Interviewer: The target is the TubC N-terminal docking domain-containing protein from Planctomycetia.

Target sequence: MTARELLDELDRLRVRIVVEGGNTILRPEKGSNVAARMKQLEPDLARHRSELLELAGSDRWDQGWAVRRMAAADAAVAASGVPGTDPEVQAAVEQVLACHAERDRGGLEEWCQVIEQVVRDPKRRRRP

Starting nanobody, numbered sequentially: EVQLVESGGGLVQAGGSLRLSCVASGISLSYHMMAWYRQPPGNERDWVATIVEGETFYADSVKGRFTVSRDNAKNTLYLQMNSLEPEDTATYYCWDWRGHIWGQGTLVTVSS

Structure prediction before any mutation:
């Protein structure tokens, strides 16, 4: 397995990578039964340890991306003539903020697209 | 009633500086993601800068010249604009994501 594939497998198993005192620790979720699978993965975990530490230490959350993605959604609202106080816009914005707080990149993208879809509706664009 | 009021715009020569203010009323700006946008004459509204969780982000066209900051005690967002160029001419808007509101805008004109 590649280091990326191995990281994805740990995510599927709900095994967290924790850096503690400069060490990388694999922490399964309480009550999970992953011991047999983790044993199978041991040779690959050992082979890719330094690469896994590098990948786990890299920030998969890109705050600059998030800011620019949200700015594109804002620009779409501004261009549409739909007021920012529109209840559907507000509801989607609250979801974007929740995804931002949780560092949920996929969710943030999805809800920014919802904002853009809501304001592209011809009926909504001409209402105010 | 929630309002954002921008001020500090005006006429300035190229190479000059301005500081824009955005004062909020009816809402606390603490912990908010706040942004500055600008709308050049005859163009779409463009993103300028964002402040979120103590971090600042800038459009490439203003990076190194503009600085966004916040004073939570005064409920005010600032945009310090240095080394102004004629292409910075625009109406500048303050935006609050959590409040879902725009300000009325303040006009900046940069003459050559």
């Amino acid at each position: 397995m590649t280091a990326r594939e191995l990281l994805d497998e740990l995510d599927r198993l709900r095994v967290r990578i924790v850096v503690e005192g400069g060490n990388t620790i694999l922490r399964p979720e309480k009550g999970s039964n992953v011991a047999a699978r983790m044993k199978q993965l041991e040779p690959d975990l050992a082979r890719h340890r330094s690469e896994l530490l590098e990948l786990a230490g890299s920030d998969r959350w890109d705050q600059g991306w998030a800011v620019r993605r949200m700015a594109a959604a804002d620009a779409a609202v501004a261009a549409s003539g739909v007021p920012g106080t529109d209840p559907e816009v507000q509801a989607a914005v609250e979801q974007v903020l929740a995804c931002h707080a949780e560092r949920d990149r996929g969710g943030l993208e999805e809800w920014c697209q919802v904002i853009e879809q809501v304001v592209r509706d011809p009926k909504r664009r001409r209402r105010p | 009633e929630v309002q954002l009021v921008e001020s500090g715009g005006g006429l300035v020569q190229a190479g000059g500086s301005l500081r824009l203010s955005c004062v909020a009323s009816g809402i606390s700006l603490s912990y908010h993601m706040m942004a500055w946008y600008r709308q050049p004459p005859g163009n779409e509204r463009d993103w300028v800068a964002t402040i979120v969780e103590g971090e600042t982000f800038y459009a490439d066209s203003v990076k190194g010249r503009f600085t966004v900051s916040r004073d939570n005690a005064k409920n005010t967002l600032y945009l310090q604009m240095n080394s102004l160029e004629p292409e910075d001419t625009a109406t500048y808007y303050c935006w609050d994501w959590r409040g879902h509101i725009w300000g009325q805008g303040t006009l900046v004109t940069v003459s050559s």

Designer: All structures and binding changes here come from a prediction model, not from laboratory measurement.

Interviewer: What happens on changing the binder's tryptophan 97 to leucine, in CDR3?

Designer: The variant is far less likely to bind, by the model. Trp97 lies against the target's Met70, Val93, Val96 and Leu97 and hydrogen bonds to its Asp74. With leucine, no reliable complex emerges. It may be too small for that hydrophobic patch, and its side chain cannot hydrogen bond.

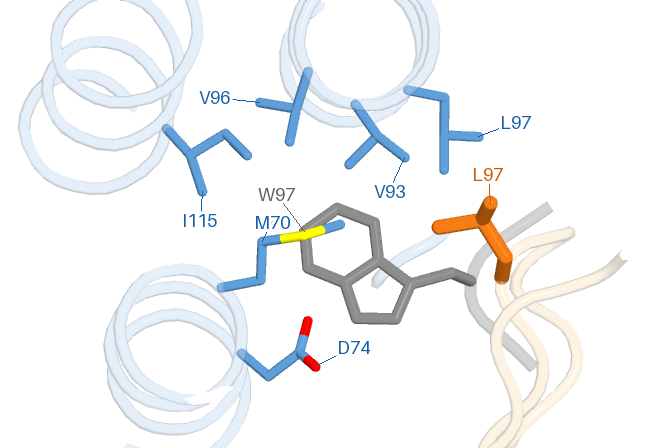
Tryptophan 97 to leucine, overlaid on the earlier pose near target Met70, Asp74 and Val93, with the old side chain gray, the new orange and target residues blue. Throughout, dashed lines are the polar contacts of just the one model drawn; the text counts only contacts that most of the models share.

Interviewer: And tryptophan 97 to tyrosine, with histidine 32 to aspartate in CDR1?

Designer: That is predicted to boost binding, and becomes the working design. Tyr97 covers less of the patch, but keeps an aromatic ring against target Met70 and a hydrogen bond to Asp74. Position 32 has no stable contact either way, while the binder's Glu53 gains a hydrogen bond to target Gln63. Neither edit can be credited alone.

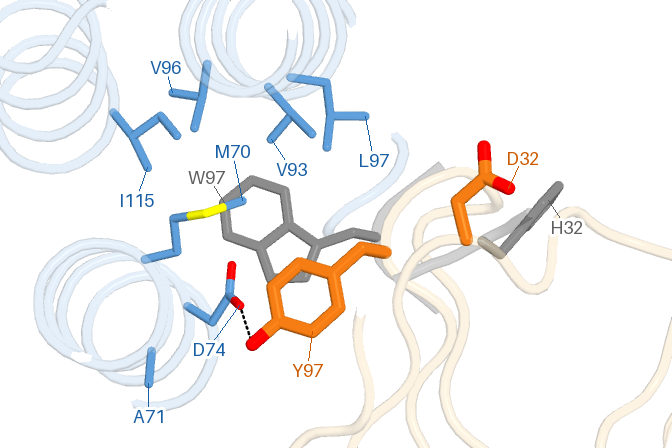
Tryptophan 97 to tyrosine and histidine 32 to aspartate, with target Met70, Asp74 and Val93.

Interviewer: What about glutamate 53 to lysine and phenylalanine 57 to glutamate, both in CDR2?

Designer: The pair is predicted to diminish binding sharply, leaving no dependable pose. In the working design, Glu53 bonds to target Gln63 and forms a salt bridge with Arg103, while Phe57 rests on Gln63, Gly64 and Val67. Reversing the charge and removing the ring plausibly takes away supports this pose needs.

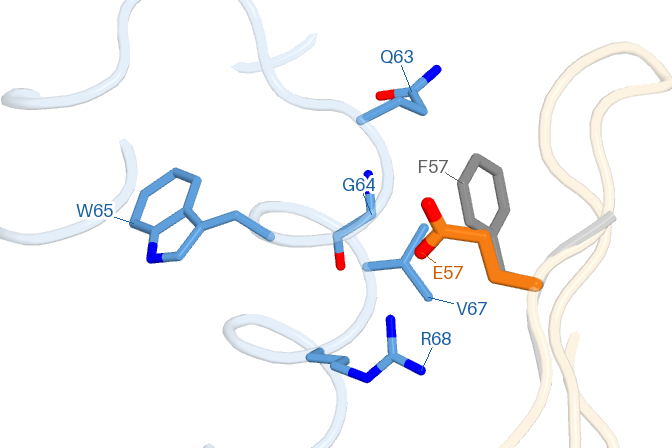
Phenylalanine 57 to glutamate, overlaid on the earlier pose beside target Gln63, Gly64 and Val67.

Interviewer: Leucine 29 to isoleucine, in CDR1?

Designer: Predicted binding is about the same, so the working design stays. Neither of these similar side chains makes lasting contact with the target.

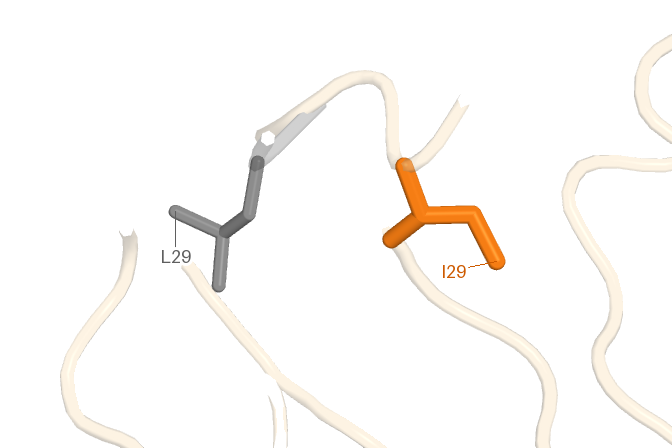
Leucine 29 to isoleucine, with the old binder overlaid on the new pose and no target residue close enough to draw.

Interviewer: Suppose we combine methionine 33 to phenylalanine in CDR1, phenylalanine 57 to glutamate and tyrosine 97 to phenylalanine?

Designer: This variant is more likely to bind, by the model, and all three edits carry forward. Phe33 keeps methionine's contacts with target Met70 and His100 and adds Val67 and Leu97. Phe97 gives up the hydrogen bond to target Asp74 but reaches Val93, Val96 and Leu97. Glu57 touches only Gln63.

The pose also shifts: framework Tyr37 trades its bond to target Asp74 for contact with Val67, and framework Trp47 moves from Arg68 and Ala71 toward Gln63 and Gly64. Fuller coverage of the hydrophobic surface may explain the gain, though no edit is isolated.

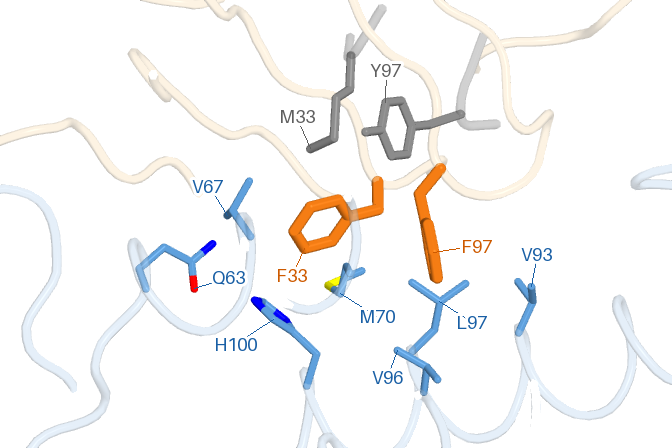
Tyrosine 97 to phenylalanine and methionine 33 to phenylalanine, among target Val67, Met70, Val93 and Leu97.

Interviewer: How about threonine 56 to asparagine in CDR2, plus arginine 98 to histidine, histidine 100 to tyrosine and isoleucine 101 to lysine in CDR3?

Designer: It is predicted to bind much worse, and the model cannot place it reliably. The binder's Arg98 has a salt bridge with target Glu94 and a backbone hydrogen bond to Gln90. The binder's His100 bonds to target Asp74 and lies against Val77 and Gly84. Thr56 and Ile101 make little or no contact, so I suspect positions 98 and 100 more.

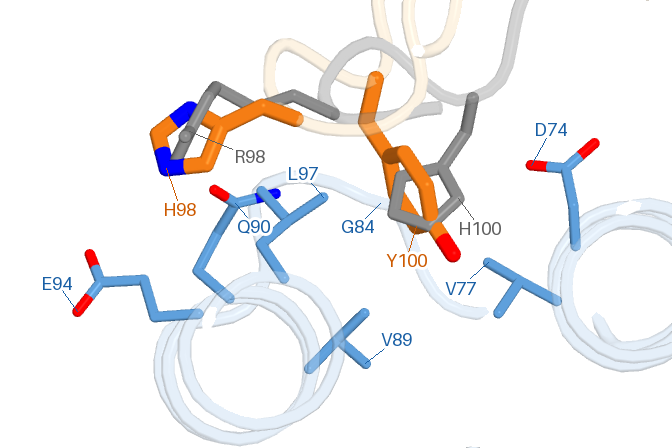
Histidine 100 to tyrosine and arginine 98 to histidine, near target Asp74, Gly84, Gln90 and Glu94.

Interviewer: What does glutamate 53 to lysine do by itself?

Designer: It is predicted to boost binding, and joins the working design. Since the pose shifted, Glu53 has had no regular partner, so there is no salt bridge to lose. Lys53 has none either, although the binder's Val52 now touches target His100. The contacts don't clearly explain the gain. Both edits of the earlier unfavorable CDR2 pair are now in place, so their effects appear to depend on the surrounding design.

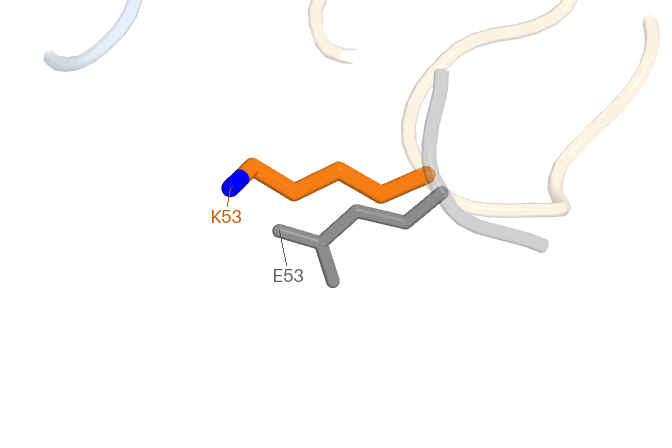
Glutamate 53 to lysine, with no target residue near enough to draw.

Interviewer: And valine 52 to leucine in CDR2, with histidine 100 to arginine?

Designer: By the model, that is much less likely to bind. Leu52 touches target His100, as valine does. Arg100 bonds to the backbone of target Gly84, but loses histidine's hydrogen bond to Asp74 and its contacts with Val77, Val89 and Val93. Framework Asp46 also loses a salt bridge with target Arg68. A long, flexible side chain may fit poorly here, even beside an acid, but Leu52 could share the blame.

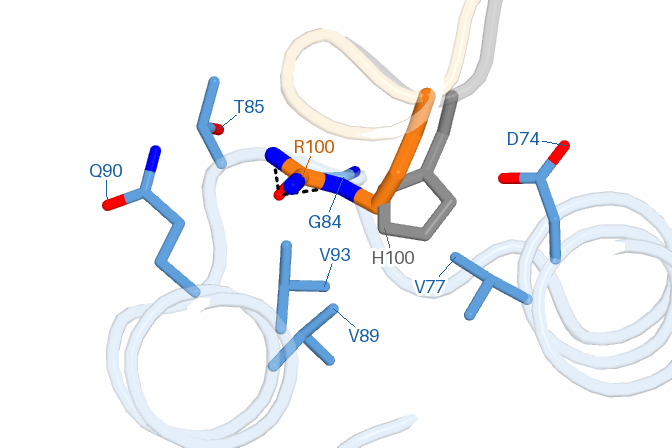
Histidine 100 to arginine, near target Asp74, Val77, Gly84 and Val93.

Interviewer: What about leucine 29 to isoleucine and tyrosine 31 to glycine in CDR1, valine 52 to phenylalanine, and arginine 98 to asparagine?

Designer: The combination is predicted to bind better and becomes the working design. Positions 29 and 31 still lack stable contacts. Phe52 rests on target Leu97, whereas valine touched His100. Asn98 only grazes the target, giving up the salt bridge with Glu94. Meanwhile the binder's Trp95 and His100 gain hydrogen bonds to target Asp74 and Gln90 respectively, and its Trp102 loses one to Asp74. The new packing and bonds may outweigh the losses, but the credit cannot be divided.

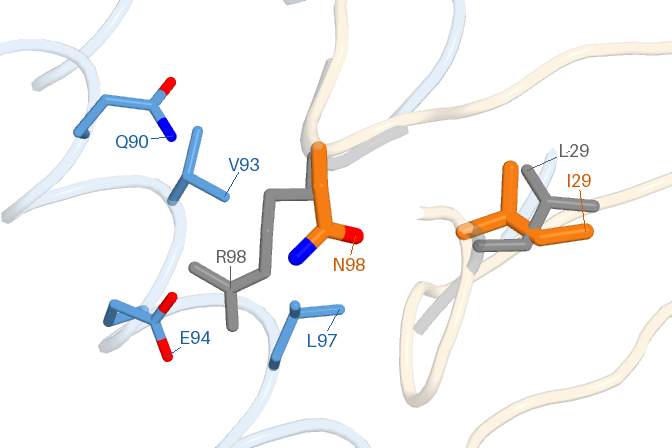
Arginine 98 to asparagine and leucine 29 to isoleucine, with target Gln90, Val93, Glu94 and Leu97.

Interviewer: Now phenylalanine 52 to tyrosine, glutamate 55 to tyrosine in CDR2, and asparagine 98 to serine?

Designer: Predicted binding diminishes greatly. Tyr52 still meets target Leu97, and Ser98 makes a backbone hydrogen bond to Gln90. However, Glu55's salt bridge with target Arg103 disappears, and Tyr55 finds no partner. Losing that charge pair is a plausible cause, though it is not tested alone.

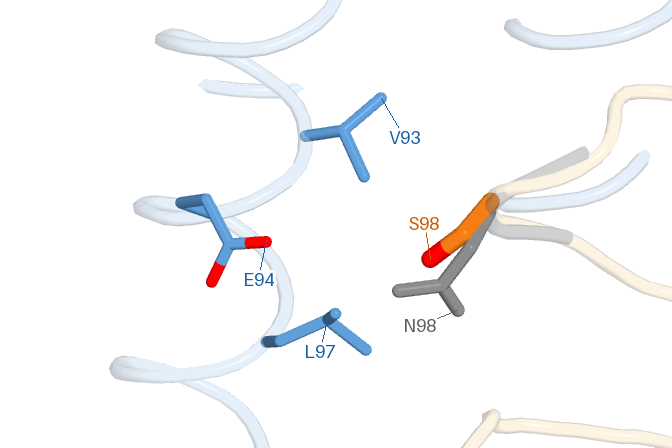
Asparagine 98 to serine, beside target Val93, Glu94 and Leu97.

Interviewer: Phenylalanine 52 to alanine, with phenylalanine 97 to tryptophan?

Designer: That variant is less likely to bind, by the model. Ala52 no longer reaches target Leu97. Trp97 keeps phenylalanine's contacts and adds Ile115, but does not recover the Asp74 hydrogen bond it had at the start. The extra reach apparently fails to offset the missing ring at 52, or is itself unhelpful.

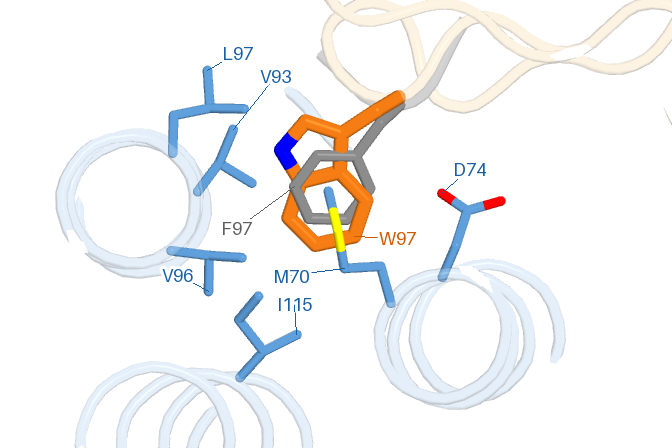
Phenylalanine 97 to tryptophan, among target Met70, Val93, Val96, Leu97 and Ile115.

Interviewer: And phenylalanine 52 to tryptophan, with histidine 100 to tyrosine?

Designer: It is predicted to bind worse. Trp52 touches target Ala101 as well as Leu97. Tyr100 spreads onto target Val89 and Val93 and bonds to the Gly84 backbone, but loses histidine's hydrogen bonds to Asp74 and Gln90. As with arginine at this position, the Asp74 bond goes, which suggests it matters more than added surface.

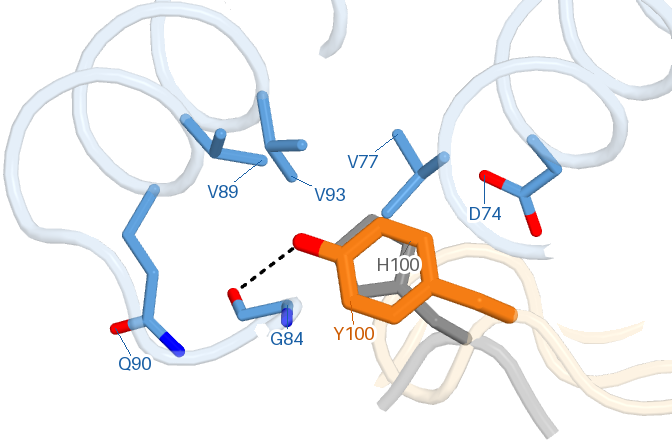
Histidine 100 to tyrosine, near target Asp74, Gly84, Val89 and Gln90.

Interviewer: What does threonine 50 to isoleucine do, in CDR2?

Designer: This single edit is predicted to diminish binding greatly. Thr50 hydrogen bonds to target Gln63 while touching Val67. Ile50 touches both but has no hydroxyl for the bond. The site seems to favor a small side chain that is partly polar.

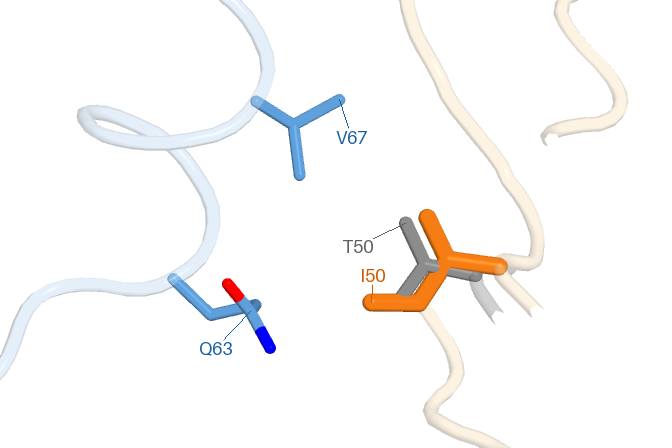
Threonine 50 to isoleucine, beside target Gln63 and Val67.

Interviewer: How about phenylalanine 33 to tryptophan, phenylalanine 52 to leucine, glutamate 57 to tyrosine and asparagine 98 to leucine?

Designer: The model makes this far less likely to bind, and finds no trustworthy pose. The edits enlarge the ring against target Val67 and Met70, remove the ring on target Leu97, and take away the salt bridge Glu57 now has with Arg103. They also put a hydrophobic residue near target Glu94. Any of these could contribute.

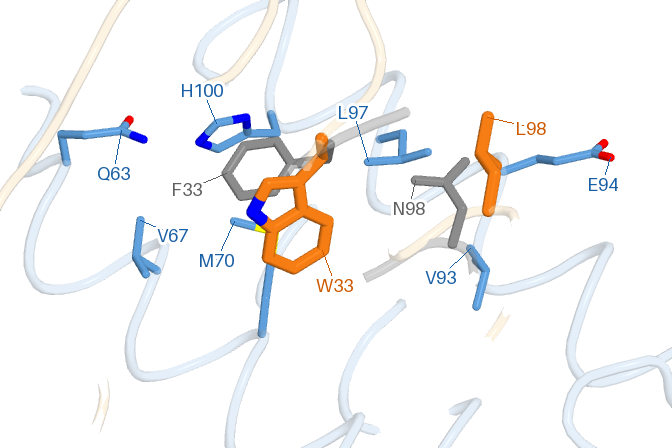
Phenylalanine 33 to tryptophan and asparagine 98 to leucine, near target Val67, Met70, Glu94 and Leu97.

Interviewer: Threonine 50 to asparagine, with tryptophan 95 to tyrosine in CDR3?

Designer: Together they are predicted to bind worse. Asn50 keeps the hydrogen bond to target Gln63 but loses Val67. Tyr95 keeps tryptophan's bond to target Asp74 and its contact with Ala71, but loses Met70. Each preserves the polar role and sheds hydrophobic contact, suggesting that the hydrogen bonds alone are not enough.

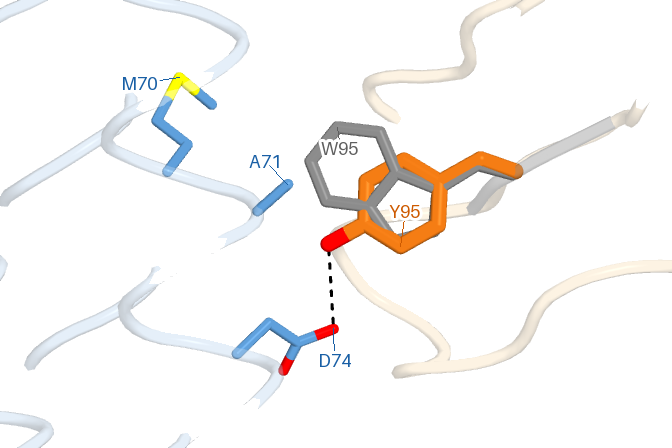
Tryptophan 95 to tyrosine near target Met70, Ala71 and Asp74, with the old binder overlaid on the new pose.

Interviewer: And phenylalanine 33 to serine?

Designer: Binding is predicted to diminish steeply, with no reliable complex. Phe33 spans the target's Val67, Met70, Leu97 and His100, and a small polar serine probably leaves that surface uncovered. Since it is the only edit, this is good evidence that the position matters.

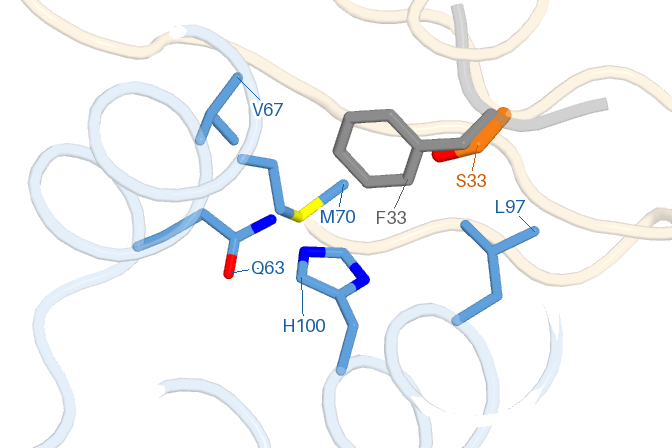
Phenylalanine 33 to serine, facing target Val67, Met70, Leu97 and His100.

Interviewer: What about glycine 31 to asparagine, asparagine 98 to arginine and histidine 100 to asparagine?

Designer: The variant is predicted to bind far worse, and its placement is uncertain. Gly31 has no stable contact, and arginine at 98 was compatible with earlier working designs. I therefore suspect Asn100, which may not reproduce histidine's bonds to target Asp74 and Gln90 or its fit against Val77 and Gly84.

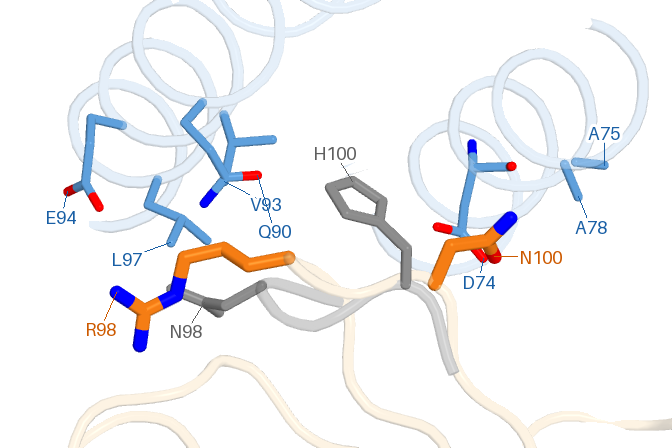
Histidine 100 to asparagine and asparagine 98 to arginine, overlaid on the earlier pose near target Asp74, Gln90 and Glu94.

Interviewer: Phenylalanine 33 to tyrosine, with threonine 50 to lysine?

Designer: This is less likely to bind, by the model, so the working design stays. Tyr33 adds hydrogen bonds to target Gln63 and His100 but loses Val67. Lys50 touches Val67 and gives up threonine's bond to Gln63. The partners are partly exchanged, apparently for a poorer fit, though either edit could be responsible.

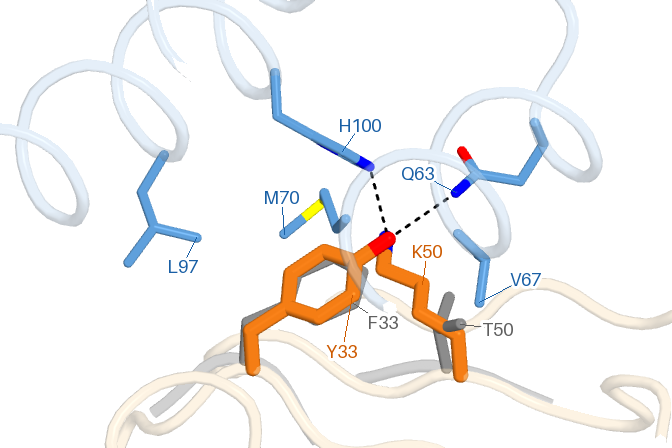
Phenylalanine 33 to tyrosine and threonine 50 to lysine, near target Gln63, Val67 and His100.

Interviewer: Which design comes out best overall?

Designer: The working design, which is predicted to bind far better than the start and has a confidently modelled interface. It carries Ile29, Gly31, Asp32, Phe33, Phe52, Lys53, Glu57, Phe97 and Asn98.

Final sequence: EVQLVESGGGLVQAGGSLRLSCVASGISISGDFMAWYRQPPGNERDWVATIFKGETEYADSVKGRFTVSRDNAKNTLYLQMNSLEPEDTATYYCWDFNGHIWGQGTLVTVSS

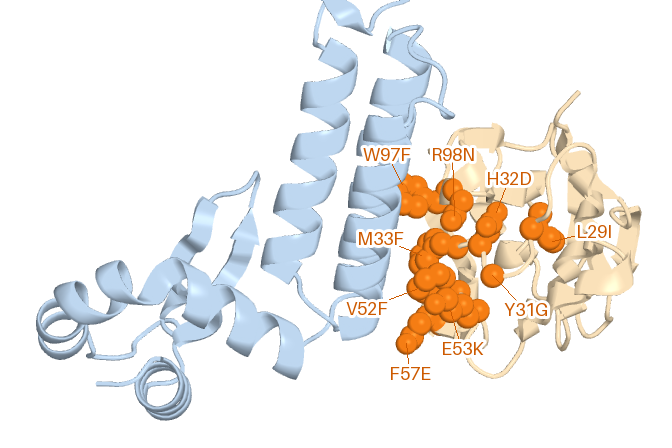
The whole final complex, with the target pale blue, the binder pale orange and side chains that differ from the start as orange spheres.

Interviewer: So what does this target want from a binder?

Designer: The predictions favor aromatic rings on the helical surface formed by the target's Val67, Met70, Val93, Val96 and Leu97. Phenylalanines at binder positions 33, 52 and 97 supply them, with framework Tyr37 and Trp47 also covering Val67.

Around that core, they favor side chains that both pack and hydrogen bond: the binder's Thr50 to target Gln63, its Trp95 to Asp74, and its His100 to Asp74 and Gln90. The binder's acidic Glu55 and Glu57 pair with target Arg103, and its Asp46 with Arg68.

The clearest things to avoid, from single edits, are serine at 33, isoleucine at 50 and, in the starting pose, leucine at 97. Combined edits also argue against replacing the binder's His100 or removing the acids facing target Arg103. A larger side chain that touches more of the target is not necessarily predicted to bind better, especially when it costs an existing hydrogen bond.